The target was the NAD(+) diphosphatase of Acidaminococcus.

Target sequence: MHFEYCPTCGSHLQPKPAGDEGPVPFCPVCQRYWFDFFYSCIIILLCNEQDEVVLCKQPHLSQEYESITSGFIMPGETAEETAHREVREELGLTLDRMIPEGTYWFSKGQMLMHGFLGFVRKQPFRLSQEVTSAHWVPILDLPQTAYPETPENVIYPLWRKLLAMKGLEEPKKRK

Starting binder sequence: MTAEEAFKRFETLALRLIASGKTTFAEKDVKELKSLYRQTFKLMDEDNDPDNYQLYIFIYKRMRRIVKSNKTIERILAGV

Folding the sequences together gives this model.
Amino acid sequence: MHFEYCPTCGSHLQPKPAGDEGPVPFCPVCQRYWFDFFYSCIIILLCNEQDEVVLCKQPHLSQEYESITSGFIMPGETAEETAHREVREELGLTLDRMIPEGTYWFSKGQMLMHGFLGFVRKQPFRLSQEVTSAHWVPILDLPQTAYPETPENVIYPLWRKLLAMKGLEEPKKRK
Amino acid sequence: MTAEEAFKRFETLALRLIASGKTTFAEKDVKELKSLYRQTFKLMDEDNDPDNYQLYIFIYKRMRRIVKSNKTIERILAGV
Repeated sequence: MHFEYCPTCGSHLQPKPAGDEGPVPFCPVCQRYWFDFFYSCIIILLCNEQDEVVLCKQPHLSQEYESITSGFIMPGETAEETAHREVREELGLTLDRMIPEGTYWFSKGQMLMHGFLGFVRKQPFRLSQEVTSAHWVPILDLPQTAYPETPENVIYPLWRKLLAMKGLEEPKKRK
Repeated sequence: MTAEEAFKRFETLALRLIASGKTTFAEKDVKELKSLYRQTFKLMDEDNDPDNYQLYIFIYKRMRRIVKSNKTIERILAGV
């Protein structure tokens, strides 16, 4: 993410070299560099003891497709703490355990996503306002209603890791 | 204009108004805030590109956090 105006004084930032880095937004009034930043996030695929996963919908998004739980890491939280908090806040679920499954760059949002598999006991949901619906779906059925696979769609890397853990084969898809 | 561009304009205006510390905003700012709020969601609703869904989840979450952070903005945007 790139600053255009000084967060302190509101002056228009000017490009200025910063050591061996190329031009960085610089406030000539505050005499301060404003380096680029990105968001730190989690994304978690939840699985229960009956080999079902959680798919959900959000306001203002497709009514045909579903996604998995994700959220921003807040200052002072670890990625694991964020995953517990988001699952509890959005779905009312308590994680029994989780497995970190790598990190993923999402270029459109300038987001570093921390991927997890999460394990819960099957129980009723308690949805927040950020989730319009949620349900349990058999692991192998995930591609039927989840957002389509694209190069940066983190749902599918996590899903394949879950399949491998369970010794399940991916359903055939037309190429 | 993309939903992300509309959101960035909304964010810039909303954060400026929050930083002012005022409980009443100029009529033109209220109208622009409502317009950008509606336009952001409209552009999200109209975009079927599957590459954008995660971006839109985060735009929605970010907008909610901004709105909830200020009682005047929350009141202005109620029912919008």

All structures and effects on binding described here were predicted by computation, and none was measured.

The first mutant changed Phe58 to Leu and Lys61 to Arg in the binder's third helix. Phe58 had lain against the target's strand residues Cys41, Gly71, Phe72, Met111 and Met113, while Lys61 paired with its Glu86, Glu90 and Glu130. Predicted affinity was lower. Arg kept those salt bridges, but Leu reached only Phe72 and Met111, suggesting that it underfilled this largely nonpolar site.

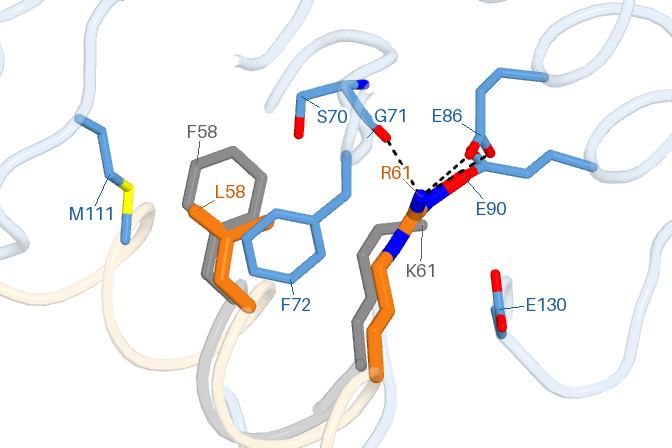
Phe58 to Leu and Lys61 to Arg near the target's Phe72, Met111 and Glu90, with old side chains gray, new ones orange and target residues blue. Only one of the repeated predictions is pictured each time, with dashes for its possible hydrogen bonds; the discussion ignores those that don't recur across predictions.

In the second helix, Phe41 was changed to Lys and Asp45 to Asn; both had rested on the target's His60. The pair was predicted to improve binding and was carried forward. Lys still touched His60, while Asn45 hydrogen-bonded to the backbone of the target's His60 and Leu61, and binder Asn48 gained a bond to target Glu64. A neutral amide probably suited this loop better than a carboxylate, though neither change was tested alone.

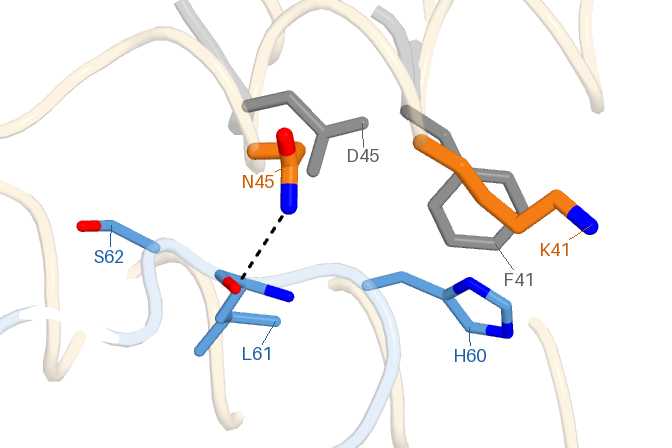
Phe41 to Lys and Asp45 to Asn beside the target's His60, Leu61 and Ser62.

Leu55, a third-helix residue touching the target's Phe106, was next changed to Asn. This was predicted to be neutral and was not kept. Asn made the same contact, so a hydrophobic side chain seemed unnecessary there.

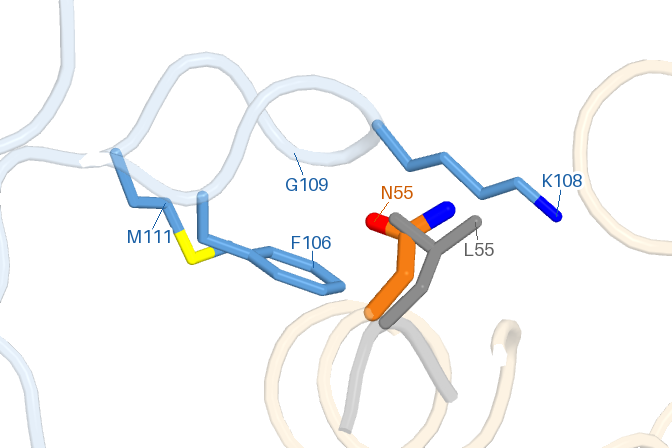
Leu55 to Asn near the target's Phe106 and Lys108.

Another mutant combined Glu4 to Asp, Phe58 to Glu and Arg62 to Thr. Glu4, in the first helix, had grazed the target's Lys108; Phe58 filled the nonpolar site, and Arg62 hydrogen-bonded to target Tyr39. It was a poorer predicted binder than the best design so far. Glu58 bonded to target Ser70 but lost Cys41, Gly71 and Met113, Thr62 lost Tyr39, and Asp4 made no lasting contact. One new polar bond probably could not repay the lost packing.

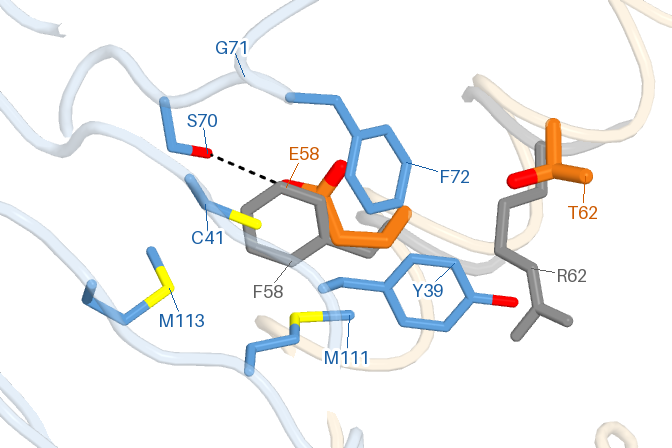
Phe58 to Glu and Arg62 to Thr with the target's Tyr39, Ser70, Phe72 and Met111.

Further along the third helix, Arg65, which leaned on the target's Met74, was changed to Lys. Predicted affinity was about the same, and Arg stayed. Lys also touched Met74, as might be expected of another long, flexible side chain.

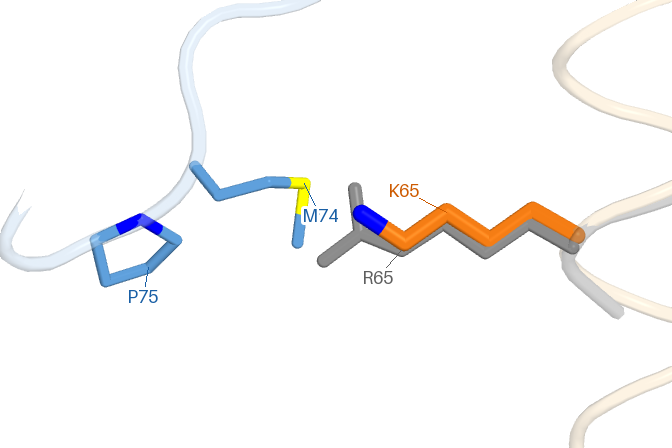
Arg65 to Lys beside the target's Met74 and Pro75.

Binder Tyr60, lying against the target's Pro59 and His60, was then changed to Trp. This was predicted to be advantageous, and the mutant became the best design so far. Trp touched the same two residues, while binder Tyr53 shifted from the target's Leu61 and Ser62 to its Asn153. The larger ring may have covered the loop more fully, but the contacts did not settle the reason.

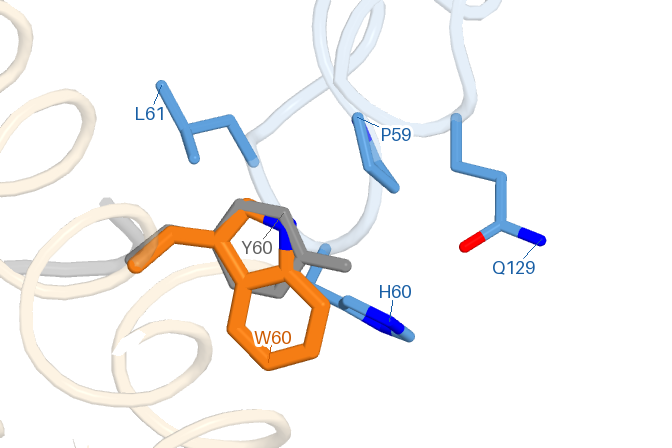
Tyr60 to Trp against the target's Pro59, His60 and Leu61.

The next mutant changed Asn45 to Asp, Asp51 to Trp and Leu55 to Lys. Asn45 had held the backbone of the target's His60 and Leu61, Asp51 brushed its Phe106, Lys108 and Thr150, and Leu55 touched Phe106. The combination was predicted to be severely damaging. No reliable binding arrangement emerged, leaving no contacts to interpret. Losing the amide, adding bulk or placing a positive charge near target Lys108 could each have contributed.

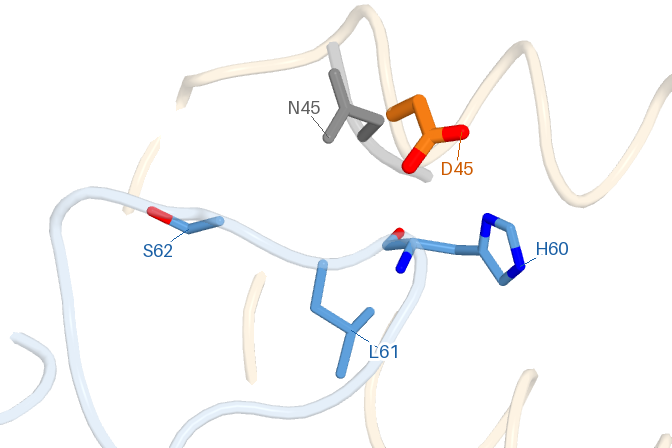
Asn45 to Asp beside the target's His60, Leu61 and Ser62.

Lys41 to Arg, Tyr53 to Leu and Leu55 to Asn were then made together. Lys41 had touched the target's His60 and Leu55 its Phe106, while Tyr53 met its Ser67, Tyr147 and Asn153, hydrogen-bonding to the last. Predicted affinity was higher, and all three were carried forward. Arg41 stayed on His60, Leu53 settled against target Tyr65 and Tyr147, and Asn55 added Lys108. Binder Met44 and Ile57 also gained contact with target Leu61, and Ile57 with Tyr147. The smaller Leu may have let the helices seat more closely, though its contribution was not isolated.

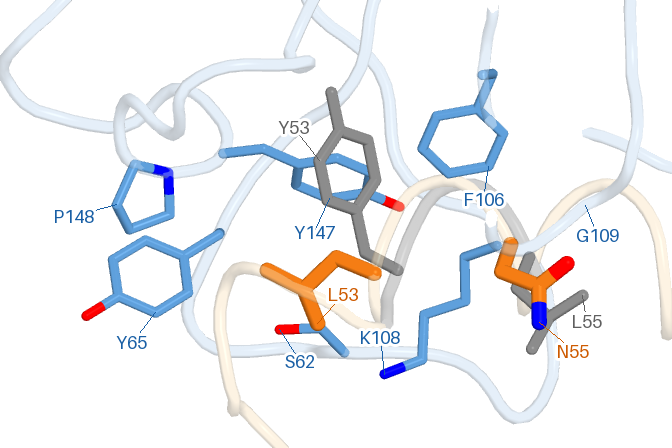
Tyr53 to Leu and Leu55 to Asn among the target's Tyr65, Tyr147, Phe106 and Lys108.

From that design, Tyr56 was changed to Trp and Phe58 to Leu. Tyr56 had only skimmed the target's Leu61, whereas Phe58 sat among the strands. This was predicted to impair binding greatly. Trp gained no contacts, and Leu again held only target Phe72 and Met111, making the lost phenyl ring the likelier cause.

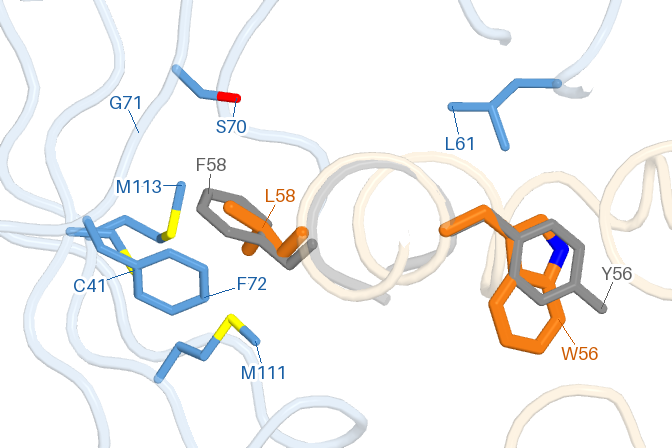
Tyr56 to Trp and Phe58 to Leu with the target's Leu61, Cys41, Phe72 and Met113.

Three third-helix changes followed: Leu53 to Ile, Asn55 to Gln and Arg62 to Lys. The old residues had touched, respectively, the target's Tyr65 and Tyr147, its Phe106 and Lys108, and its Tyr39 and Phe72. The result was a much poorer predicted binder. Ile lost Tyr65 and Lys lost the hydrogen bond to Tyr39, although Gln gained one to the Lys108 backbone. Even these conservative swaps apparently disturbed a fit that depended on exact shape.

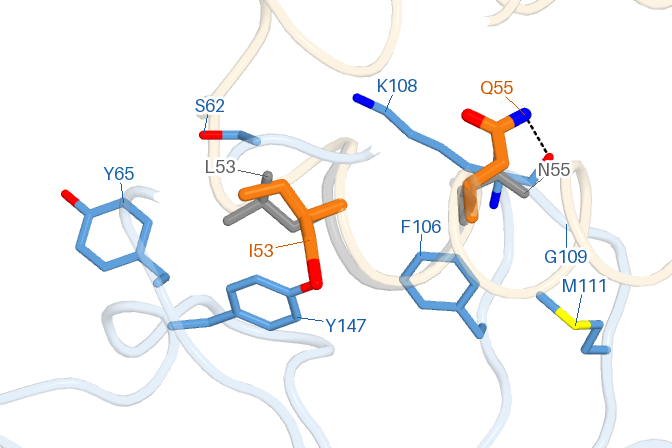
Leu53 to Ile and Asn55 to Gln near the target's Tyr65, Tyr147, Phe106 and Lys108.

Arg41 to Lys was combined with Phe58 to Lys and Arg62 to Glu, altering the contacts with the target's His60, nonpolar site and Tyr39, respectively. Predicted affinity was far lower. Lys41 kept His60, but Lys58 touched only target Tyr39 and Phe72, and Glu62 had no stable partner. The charged Lys58 probably avoided the nonpolar site, leaving it empty just as the neighbouring Arg62 contacts disappeared.

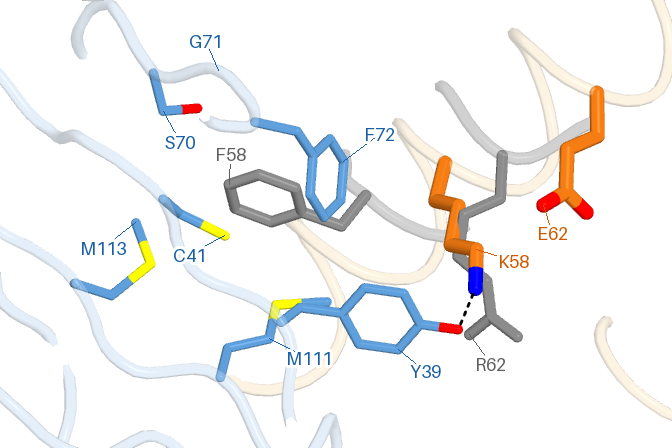
Phe58 to Lys and Arg62 to Glu with the target's Tyr39, Cys41, Phe72 and Met113.

The following mutant carried Asp51 to Glu, Leu53 to Ile and Arg62 to Val. Asp51 had lightly touched the target's Lys108 and Thr150, Leu53 lay against its Tyr65 and Tyr147, and Arg62 bonded to its Tyr39. Together they were predicted to be strongly deleterious. Glu reached Thr150, but Ile again lost Tyr65, and Val kept only target Phe72. Branching close to the backbone may have cost both Ile and Val the necessary reach.

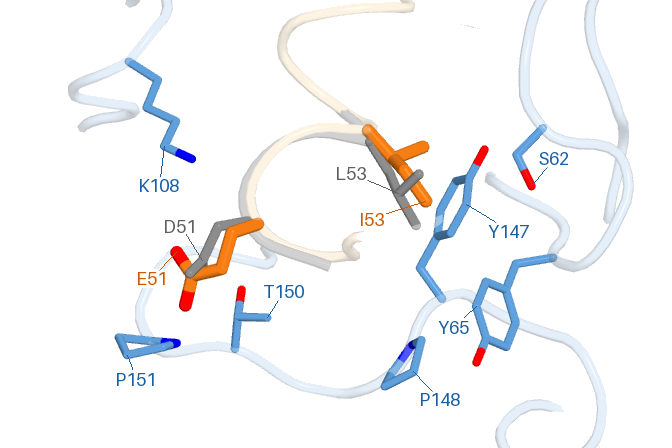
Asp51 to Glu and Leu53 to Ile near the target's Tyr65, Tyr147 and Thr150.

Two amides were then lengthened, Asn52 to Gln and Asn55 to Gln. Asn52 had hydrogen-bonded to the target's Lys108, and Asn55 touched its Phe106 and Lys108. Binding was predicted to be markedly impaired. Gln55 gained a bond to the Lys108 backbone, but Gln52 scarcely met that residue, and binder Trp60 lost target Leu61. The shorter amides seemed to fit better, though the two effects could not be separated.

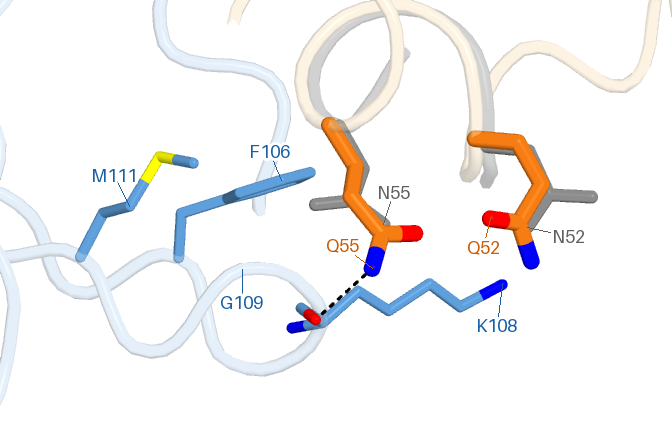
Asn52 to Gln and Asn55 to Gln beside the target's Phe106 and Lys108.

Asn52 to Gly was paired with Tyr56 to Lys, replacing the hydrogen-bond partner of the target's Lys108 and a slight contact with its Leu61. This mutant was a far poorer predicted binder. Lys56 packed against Leu61, but Gly lost the bond, and binder Met44, Asn45 and Asn48 each lost an interaction with the target's Leu61 or Ser62. Glycine may also have loosened the start of the third helix.

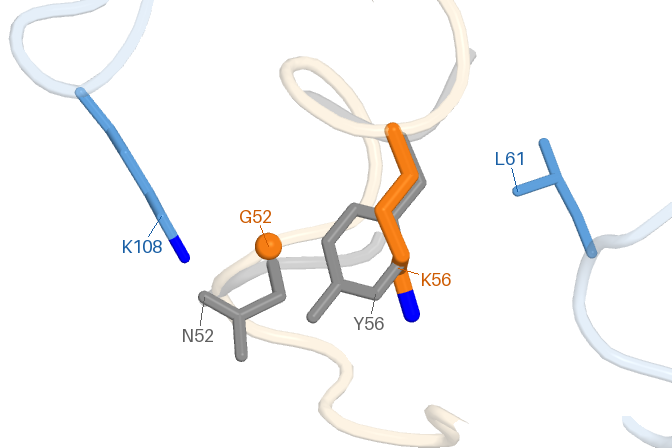
Asn52 to Gly and Tyr56 to Lys with the target's Lys108 and Leu61.

Pro50, which touched the target's Pro148, was changed to Thr, and Leu53, against its Tyr65 and Tyr147, back to Tyr. The pair was predicted to be damaging. Thr added both tyrosines and Tyr53 regained its bond to target Asn153, yet binder Met44 and Trp60 lost target Leu61, and Ile57 lost Tyr147. This fitted the idea that Leu53 allowed closer seating, although removing the proline could also have mattered.

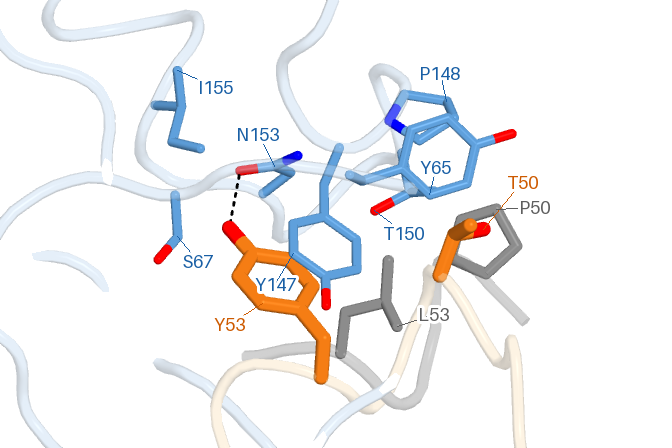
Pro50 to Thr and Leu53 to Tyr among the target's Tyr65, Tyr147, Pro148 and Asn153.

Phe58, in its site on the target's strands, was changed to Arg on its own. Predicted affinity fell sharply. Arg kept target Phe72 and Met111 and reached Tyr39 and Gly109, but left Cys41, Ser70, Gly71 and Met113, while binder Arg62 lost its bond to Tyr39. As with Leu, Glu and Lys, the likely fault was failure to fill the space occupied by the phenyl ring.

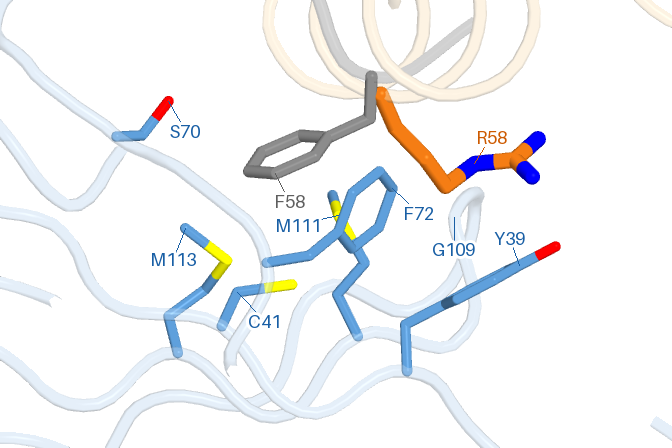
Phe58 to Arg with the target's Tyr39, Cys41, Phe72, Met111 and Met113.

The best design overall was the eighth mutant, a far better predicted binder than the start, with a confidently modelled interface. It carried Phe41 to Arg, Asp45 to Asn, Tyr53 to Leu, Leu55 to Asn and Tyr60 to Trp.

Final binder sequence: MTAEEAFKRFETLALRLIASGKTTFAEKDVKELKSLYRQTRKLMNEDNDPDNLQNYIFIWKRMRRIVKSNKTIERILAGV

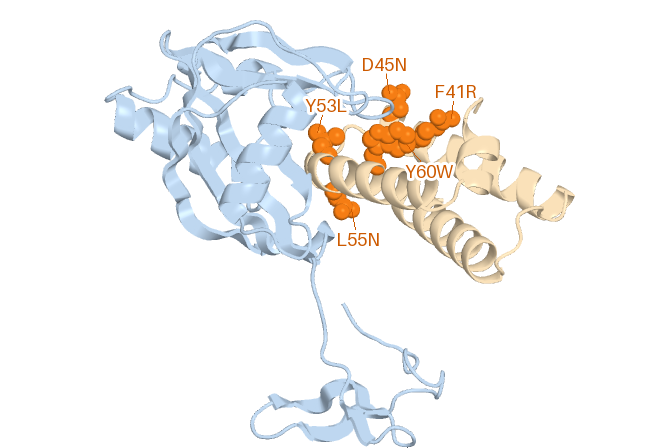
The whole final complex, with the target pale blue, the binder pale orange and side chains that differ from the start as orange spheres.

The predictions favored, above all, Phe at binder position 58, filling the site around the target's Cys41, Phe72, Met111 and Met113. Nearby, they favored Arg62 bonding to target Tyr39 and the short Asn52 bonding to target Lys108. Binder Lys61 and Arg64 supplied salt bridges to target glutamates and Gln54 bonded to target Ser70, though none was varied alone.

Along the target loop bearing His60 and Leu61, the preferred binder residues were a neutral amide at 45 and a large aromatic, Trp, at 60, with Arg or Lys at 41. Leu suited position 53, against the target's Tyr65 and Tyr147. Position 55 tolerated Leu or Asn, and 65 Arg or Lys.

The clearest thing to avoid was a smaller or charged residue at 58. Mutants with Ile53, Gln55 or replacements for Asn52 or Arg62 also had lower predicted affinity, though always with other changes present. New hydrogen bonds did not rescue designs that gave up established packing.